# Mutational analysis of a minibinder against a Fusarium actin-like ATPase domain

The binder covered a surface of β-strands and adjoining loops on an actin-like ATPase domain-containing protein from Fusarium. Glycines and hydrophobic side chains made up much of this patch, with charged residues among them.

Target sequence: MAEDLVVGIDVGMTGTGVAYRRKGRAEVSYLRWGIDMKDPKTPTRLYYNVHHQPPKLVGWGMEVPDDSTEHLKLKEGFKLDFGAVDADQVEVKRMYRDFLTCLFRELSTQRFTPALLGGKQFEETRVLFLFSVPALWDPAVVHDFTQLIRESGFEKEGLRSVRVTMTEPQAVAAYEICVPNLDYKFKVSELKP

Starting 63-residue minibinder: SLRILGANMTPDEIIEAAEEMLETGDYTDDDLTAMSIYLMVVIYAYPEKAKEAKKLRIKVLEQ

A model of the two together, with the target as the first chain:
Amino acid sequence: MAEDLVVGIDVGMTGTGVAYRRKGRAEVSYLRWGIDMKDPKTPTRLYYNVHHQPPKLVGWGMEVPDDSTEHLKLKEGFKLDFGAVDADQVEVKRMYRDFLTCLFRELSTQRFTPALLGGKQFEETRVLFLFSVPALWDPAVVHDFTQLIRESGFEKEGLRSVRVTMTEPQAVAAYEICVPNLDYKFKVSELKP
Amino acid sequence: SLRILGANMTPDEIIEAAEEMLETGDYTDDDLTAMSIYLMVVIYAYPEKAKEAKKLRIKVLEQ
Repeated sequence: MAEDLVVGIDVGMTGTGVAYRRKGRAEVSYLRWGIDMKDPKTPTRLYYNVHHQPPKLVGWGMEVPDDSTEHLKLKEGFKLDFGAVDADQVEVKRMYRDFLTCLFRELSTQRFTPALLGGKQFEETRVLFLFSVPALWDPAVVHDFTQLIRESGFEKEGLRSVRVTMTEPQAVAAYEICVPNLDYKFKVSELKP
Repeated sequence: SLRILGANMTPDEIIEAAEEMLETGDYTDDDLTAMSIYLMVVIYAYPEKAKEAKKLRIKVLEQ
């Protein structure tokens, strides 16, 4: 096994969880979040100032308040919109890329520090990133997601690699589309200041 | 429970916790998510446990 660090990530509908294993250690560890480091997930959320054009990202994860203002718009649940026929895929992919970029920055600069890595800098650490995907995503959606992960800093030739859990085809995905939170639709329109 | 899944765990401890979760049905959505991520890391990082961990992960995801 060549990797110094194996990192498992689930970017969930409402929250994102991260587990990791360091080479030579017998245990898998789970990251905690929040001021007291007790939360098992960071919110899958973004905060945009829509007074700017294009909208300016001003917060992510735990930094995001529970409500929107006239100029500051909360975005959440955009995983449901990914690959959806009735959602703006350019905007959804931008939100996903923003979240993944913030996540990578947090992991690479604040969480996987030399203190955790036994003195080794993250920039010198061989990492395998493992991402889970919904079983119902078809191959084209999985491909697009994988490309966003690679664009967000997780992949670096010769140092960091990305793998995504394979999905199995599902015959009746349309049934689950009718359950989602409808808030996604009006939040997309709120990105037009 | 969430306190069990919040600890550092060996592959055997992860497998035992997953089996207990599935047997008792005593878990939250956060517990299921955490266990699926633990098992994903076990599948790759511990090849000798990969077959067993993969079977359990499928069952966890089906909950």

The binder's second helix lay across the strands, while a loop near its N-terminus formed a backbone hydrogen bond with target Val28. Nothing was assayed; all structures and effects on binding were computed. Each variant was made from, and compared with, the best design so far, called the baseline.

## 1. Thr33Tyr and Val42Met

Thr33Tyr with Val42Met gave a predicted gain and became the baseline. In helix 2, Thr33 had touched only target Lys41. Tyrosine kept that contact and reached further, hydrogen bonding to the target's Asp10 side chain and the backbone of Asp10 and Gly17. Binder Leu2 and Ala7 also engaged target Tyr30. Met42 had no stable partner, so the tyrosine was the likelier contributor.

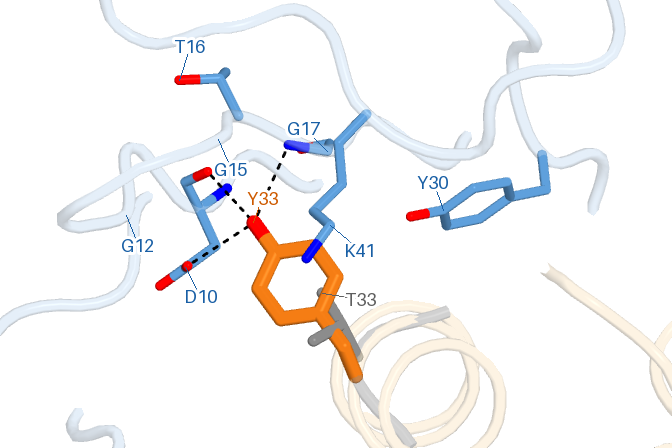
Thr33Tyr near target Asp10, Gly17 and Lys41, with the old side chain gray, the new one orange and target residues blue. In every panel, a dashed line is a polar contact in that particular model; only those that persist from model to model count as bonds in the text.

## 2. Tyr44Ala, Ala45Tyr and Ile58Leu

The combination of Tyr44Ala, Ala45Tyr and Ile58Leu was strongly disfavored by the calculation and was dropped. Tyr44 had rested on target Leu128 and Leu130, Ala45 on target Arg21, and Ile58 around target Pro169. The variant could not be placed reliably, so lost hydrophobic packing at 44 and crowding at 45 remained conjectures.

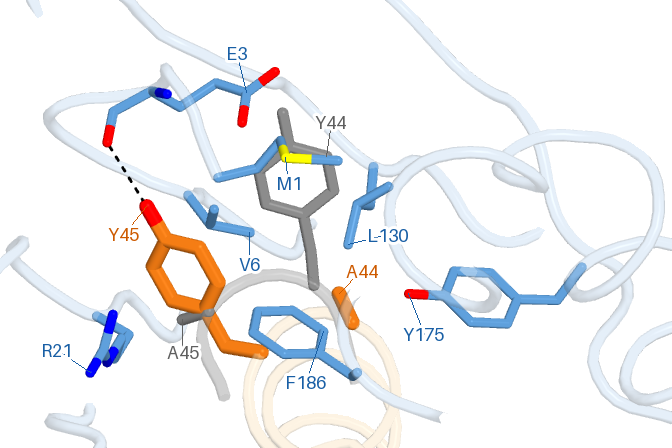
Tyr44Ala and Ala45Tyr with target Val6, Arg21 and Leu130.

## 3. Ala7Asp

The Ala7Asp variant was predicted to bind more tightly and was carried forward. This loop residue kept its backbone hydrogen bond to target Tyr30 and added packing and a salt bridge with target Arg32. Placing a complementary charge on an already anchored backbone probably explained the gain.

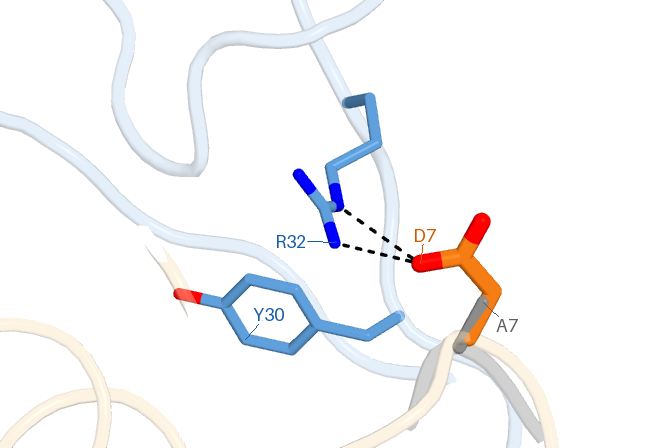
Ala7Asp with target Tyr30 and Arg32.

## 4. Met9Glu and Ala45Leu

Met9Glu with Ala45Leu produced a large predicted loss, leaving the baseline unchanged. Glu9 preserved the backbone bond to target Val28. Leu45 reached target Val6 as well as Arg21, but binder Tyr46 lost its packing against that arginine, and binder Met40 left target Leu130. The larger residue may have displaced its neighbors, although the new charge at 9 could also have been costly.

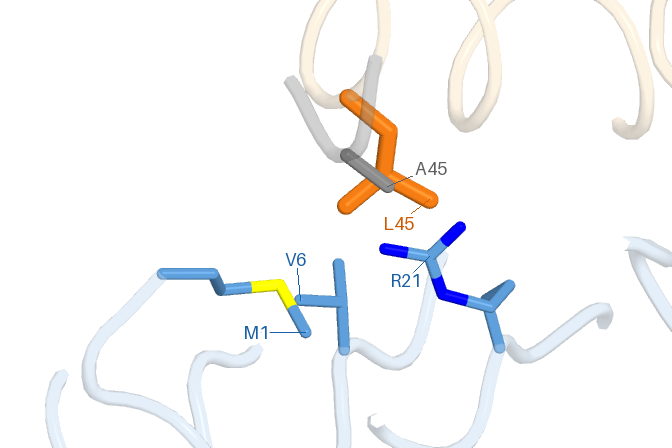
Ala45Leu with target Met1, Val6 and Arg21.

## 5. Ser36Arg, Ile58Arg and Glu62Ser

A variant carrying Ser36Arg, Ile58Arg and Glu62Ser was superior by the score, and all three were kept. None of the replaced residues had made firm contact in the baseline. Arg36 formed a salt bridge with target Asp10, whose side chain lost its hydrogen bond to binder Tyr33. In helix 3, Arg58 lay against target Glu168, while Ser62 had no regular partner. Added positive charge near these acidic target residues plausibly helped, but no mutation was isolated.

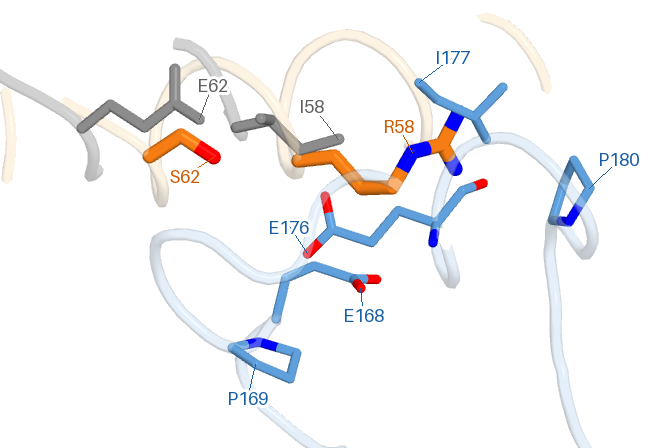
Ile58Arg and Glu62Ser with target Glu168 and Pro169.

## 6. Asn8Lys and Tyr38Ala

With Asn8Lys and Tyr38Ala, the binder was predicted to bind much more weakly, and neither was retained. Lys8 gave up asparagine's hydrogen bond to target Ser29 and brought a positive charge near target Arg22 and Arg25. Ala38 only grazed the surface where tyrosine had covered target Val28 and Tyr30. Repulsion, lost packing or both could have been responsible.

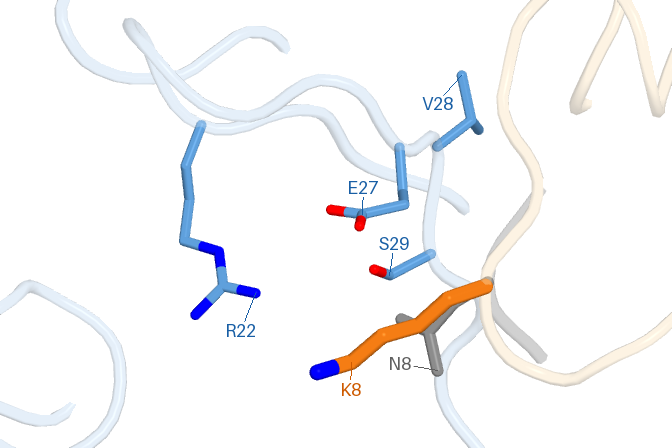
Asn8Lys with target Arg22, Glu27 and Ser29.

## 7. Leu2Glu and Arg58Ile

Leu2Glu with the reversion Arg58Ile was far inferior by the score and was discarded. Leu2 had nestled against target Tyr30, Arg32 and Pro40, whereas glutamate found no lasting contact. Binder Arg3 also moved close to the like-charged target Arg32. Position 58 lost target Glu168 and merely brushed Pro169. Loss of a hydrophobic N-terminal anchor was a plausible cause, though not separable from the reversion.

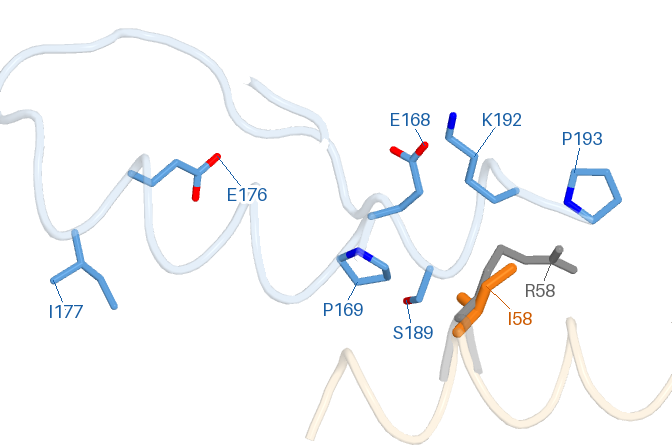
Arg58Ile with target Glu168 and Pro169.

## 8. Leu2Trp, Asp7Gln and Ala34Trp

The calculation strongly disfavored Leu2Trp, Asp7Gln and Ala34Trp together, so the baseline stood. Trp2 lost leucine's contacts, suggesting that hydrophobicity alone was insufficient there. Gln7 exchanged the salt bridge to target Arg32 for a hydrogen bond. Trp34 extended beyond target Tyr30 to Gly17, Val18 and Pro40, but binder Ile37 lost target Ala19 and Tyr30, possibly through crowding.

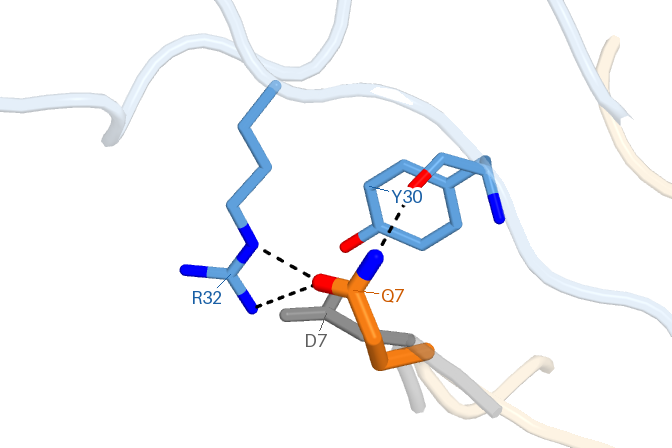
Asp7Gln with target Tyr30 and Arg32.

## 9. Leu32Ile and Tyr46Asp

Leu32Ile with Tyr46Asp was favored by the calculation and became the baseline. Position 32 had no consistent target contact before or after. In the loop following helix 2, Tyr46 had hydrogen bonded to target Arg21 and the backbone of target Arg25 and Ala26. Aspartate instead formed a salt bridge with Arg21, the likelier source of the gain. Binder Val41 and Ala45 also picked up target Tyr20 and Val6, respectively, and binder Tyr33 regained its bond to the target Asp10 side chain.

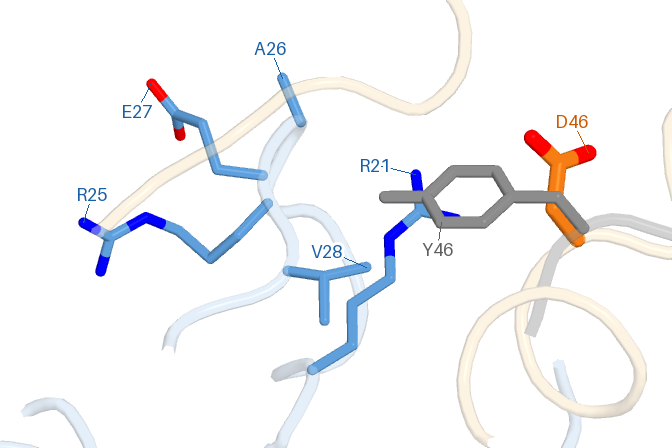
Tyr46Asp with target Arg21, Arg25 and Ala26.

## 10. Ala45Pro

Ala45Pro alone caused a large predicted loss and was rejected. Alanine had fitted against target Val6 and Arg21, with a backbone hydrogen bond to the latter. Proline touched target Met1 and Val6 but lost Arg21, and the binder shifted on the target. Its rigid ring and missing amide hydrogen probably distorted the end of helix 2.

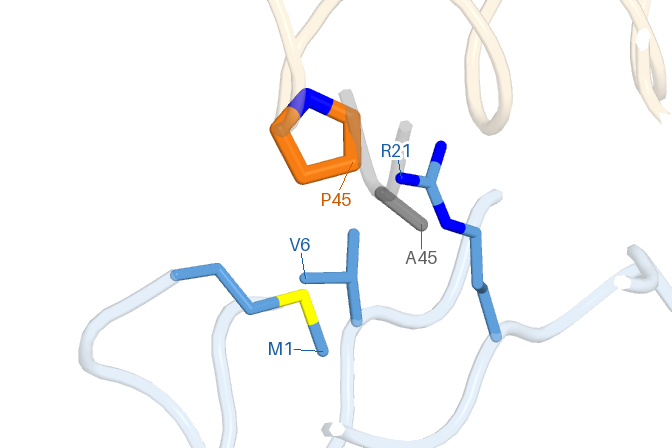
Ala45Pro with target Met1, Val6 and Arg21.

## 11. Tyr33Trp and Tyr38Phe

The variant with Tyr33Trp and Tyr38Phe was predicted to bind more weakly and was set aside. Phe38 preserved the packing on target Val28 and Tyr30. Trp33 still bonded to target Asp10 and added contacts with Gly15 and Thr16, but lost the hydrogen bonds to the target backbone. This suggested that the tyrosine hydroxyl at 33 mattered more than extra ring surface.

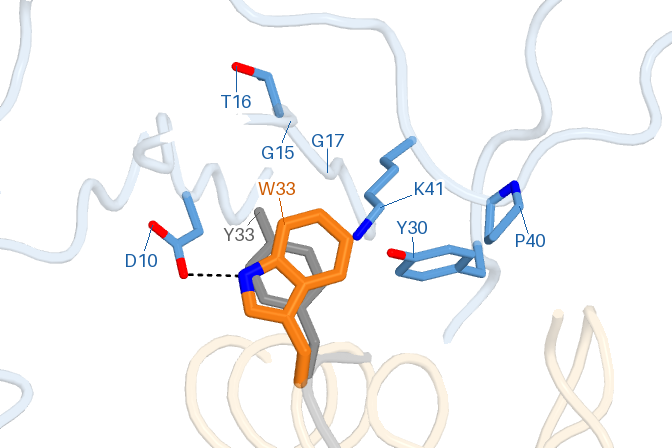
Tyr33Trp with target Asp10, Gly15, Thr16 and Gly17.

## 12. Leu2Gln, Tyr44Val and Leu61Lys

Together, Leu2Gln, Tyr44Val and Leu61Lys were far inferior by the score and were not adopted. Gln2 detached from the patch around target Tyr30, and Lys61 lost leucine's contact with target Thr167. The shorter Val44 kept target Leu130 but no longer reached Leu128 or Arg163. The binder changed position, consistent with several packing sites weakening at once.

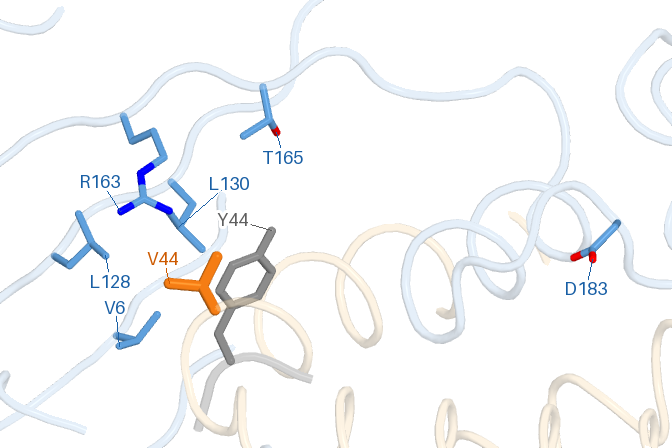
Tyr44Val with target Leu128, Leu130 and Arg163.

## 13. Ile37Leu

Ile37Leu left predicted binding essentially unchanged, and isoleucine stayed. Both isomers covered target Gly8, Asp10, Gly17 and Tyr30, with leucine trading target Ala19 for Ile9 and Val18. This stretch of strands apparently accepted either aliphatic shape.

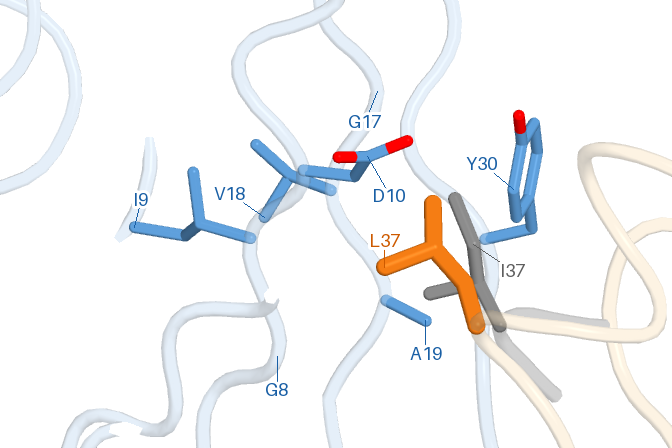
Ile37Leu with target Gly8, Gly17, Ala19 and Tyr30.

## 14. Pro11Gly and Arg58Tyr

Pro11Gly with Arg58Tyr was about equal to the baseline by the score and was not kept. Position 11, in helix 1, only skimmed the target in either form. Arg58 by now made just a glancing contact with target Pro169, and Tyr58 had no steady partner. Both positions appeared peripheral, although a few helix 2 contacts also disappeared without evident cost.

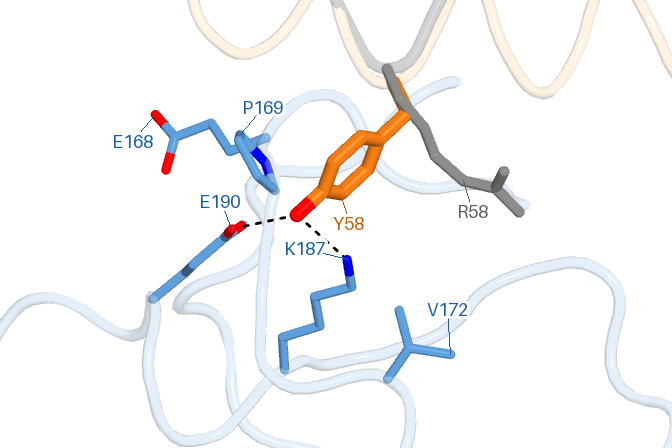
Arg58Tyr with target Glu168, Pro169 and Val172.

## 15. Tyr38Leu

The calculation was roughly indifferent to Tyr38Leu, and tyrosine remained. Leucine maintained the packing on target Val28 and Tyr30, although binder Ile37 lost contact with the latter. Position 38 thus seemed to need neither a ring nor a hydroxyl.

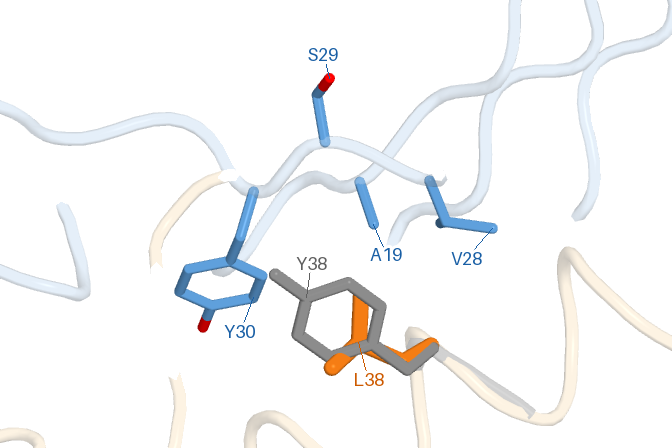
Tyr38Leu with target Val28 and Tyr30.

## Final design and predicted preferences

Variant 9 was the overall best, far superior to the start by the score and with a confidently predicted interface. It carried Ala7Asp, Leu32Ile, Thr33Tyr, Ser36Arg, Val42Met, Tyr46Asp, Ile58Arg and Glu62Ser.

Final sequence: SLRILGDNMTPDEIIEAAEEMLETGDYTDDDIYAMRIYLMVMIYADPEKAKEAKKLRRKVLSQ

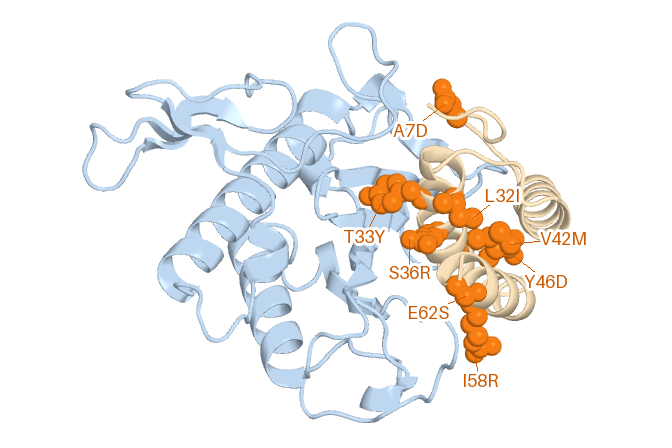
The final complex, with the target pale blue, the binder pale orange and side chains that differ from the start as orange spheres.

The predictions favored a hydrophobic face on helix 2, built from binder Ile37, Tyr38, Met40, Val41 and Tyr44, with leucine tolerated at 37 or 38. They also favored tyrosine at 33 to bond with the target backbone, leucine at 2 beside target Tyr30, and aspartates at 7 and 46 facing target Arg32 and Arg21. Backbone bonds from binder positions 7 and 9 secured the loop, whereas the contacts first made by binder Arg36 and Arg58 did not persist.

Disfavored designs had proline at 45, bulky residues at 34 or 45, tryptophan at 33, small side chains at 38 or 44, a replacement for Leu2, or lysine at 8 near the target's arginines. Among the gains and losses, only Ala7Asp and Ala45Pro were tested alone, so the other preferences rested on inference from combined mutations.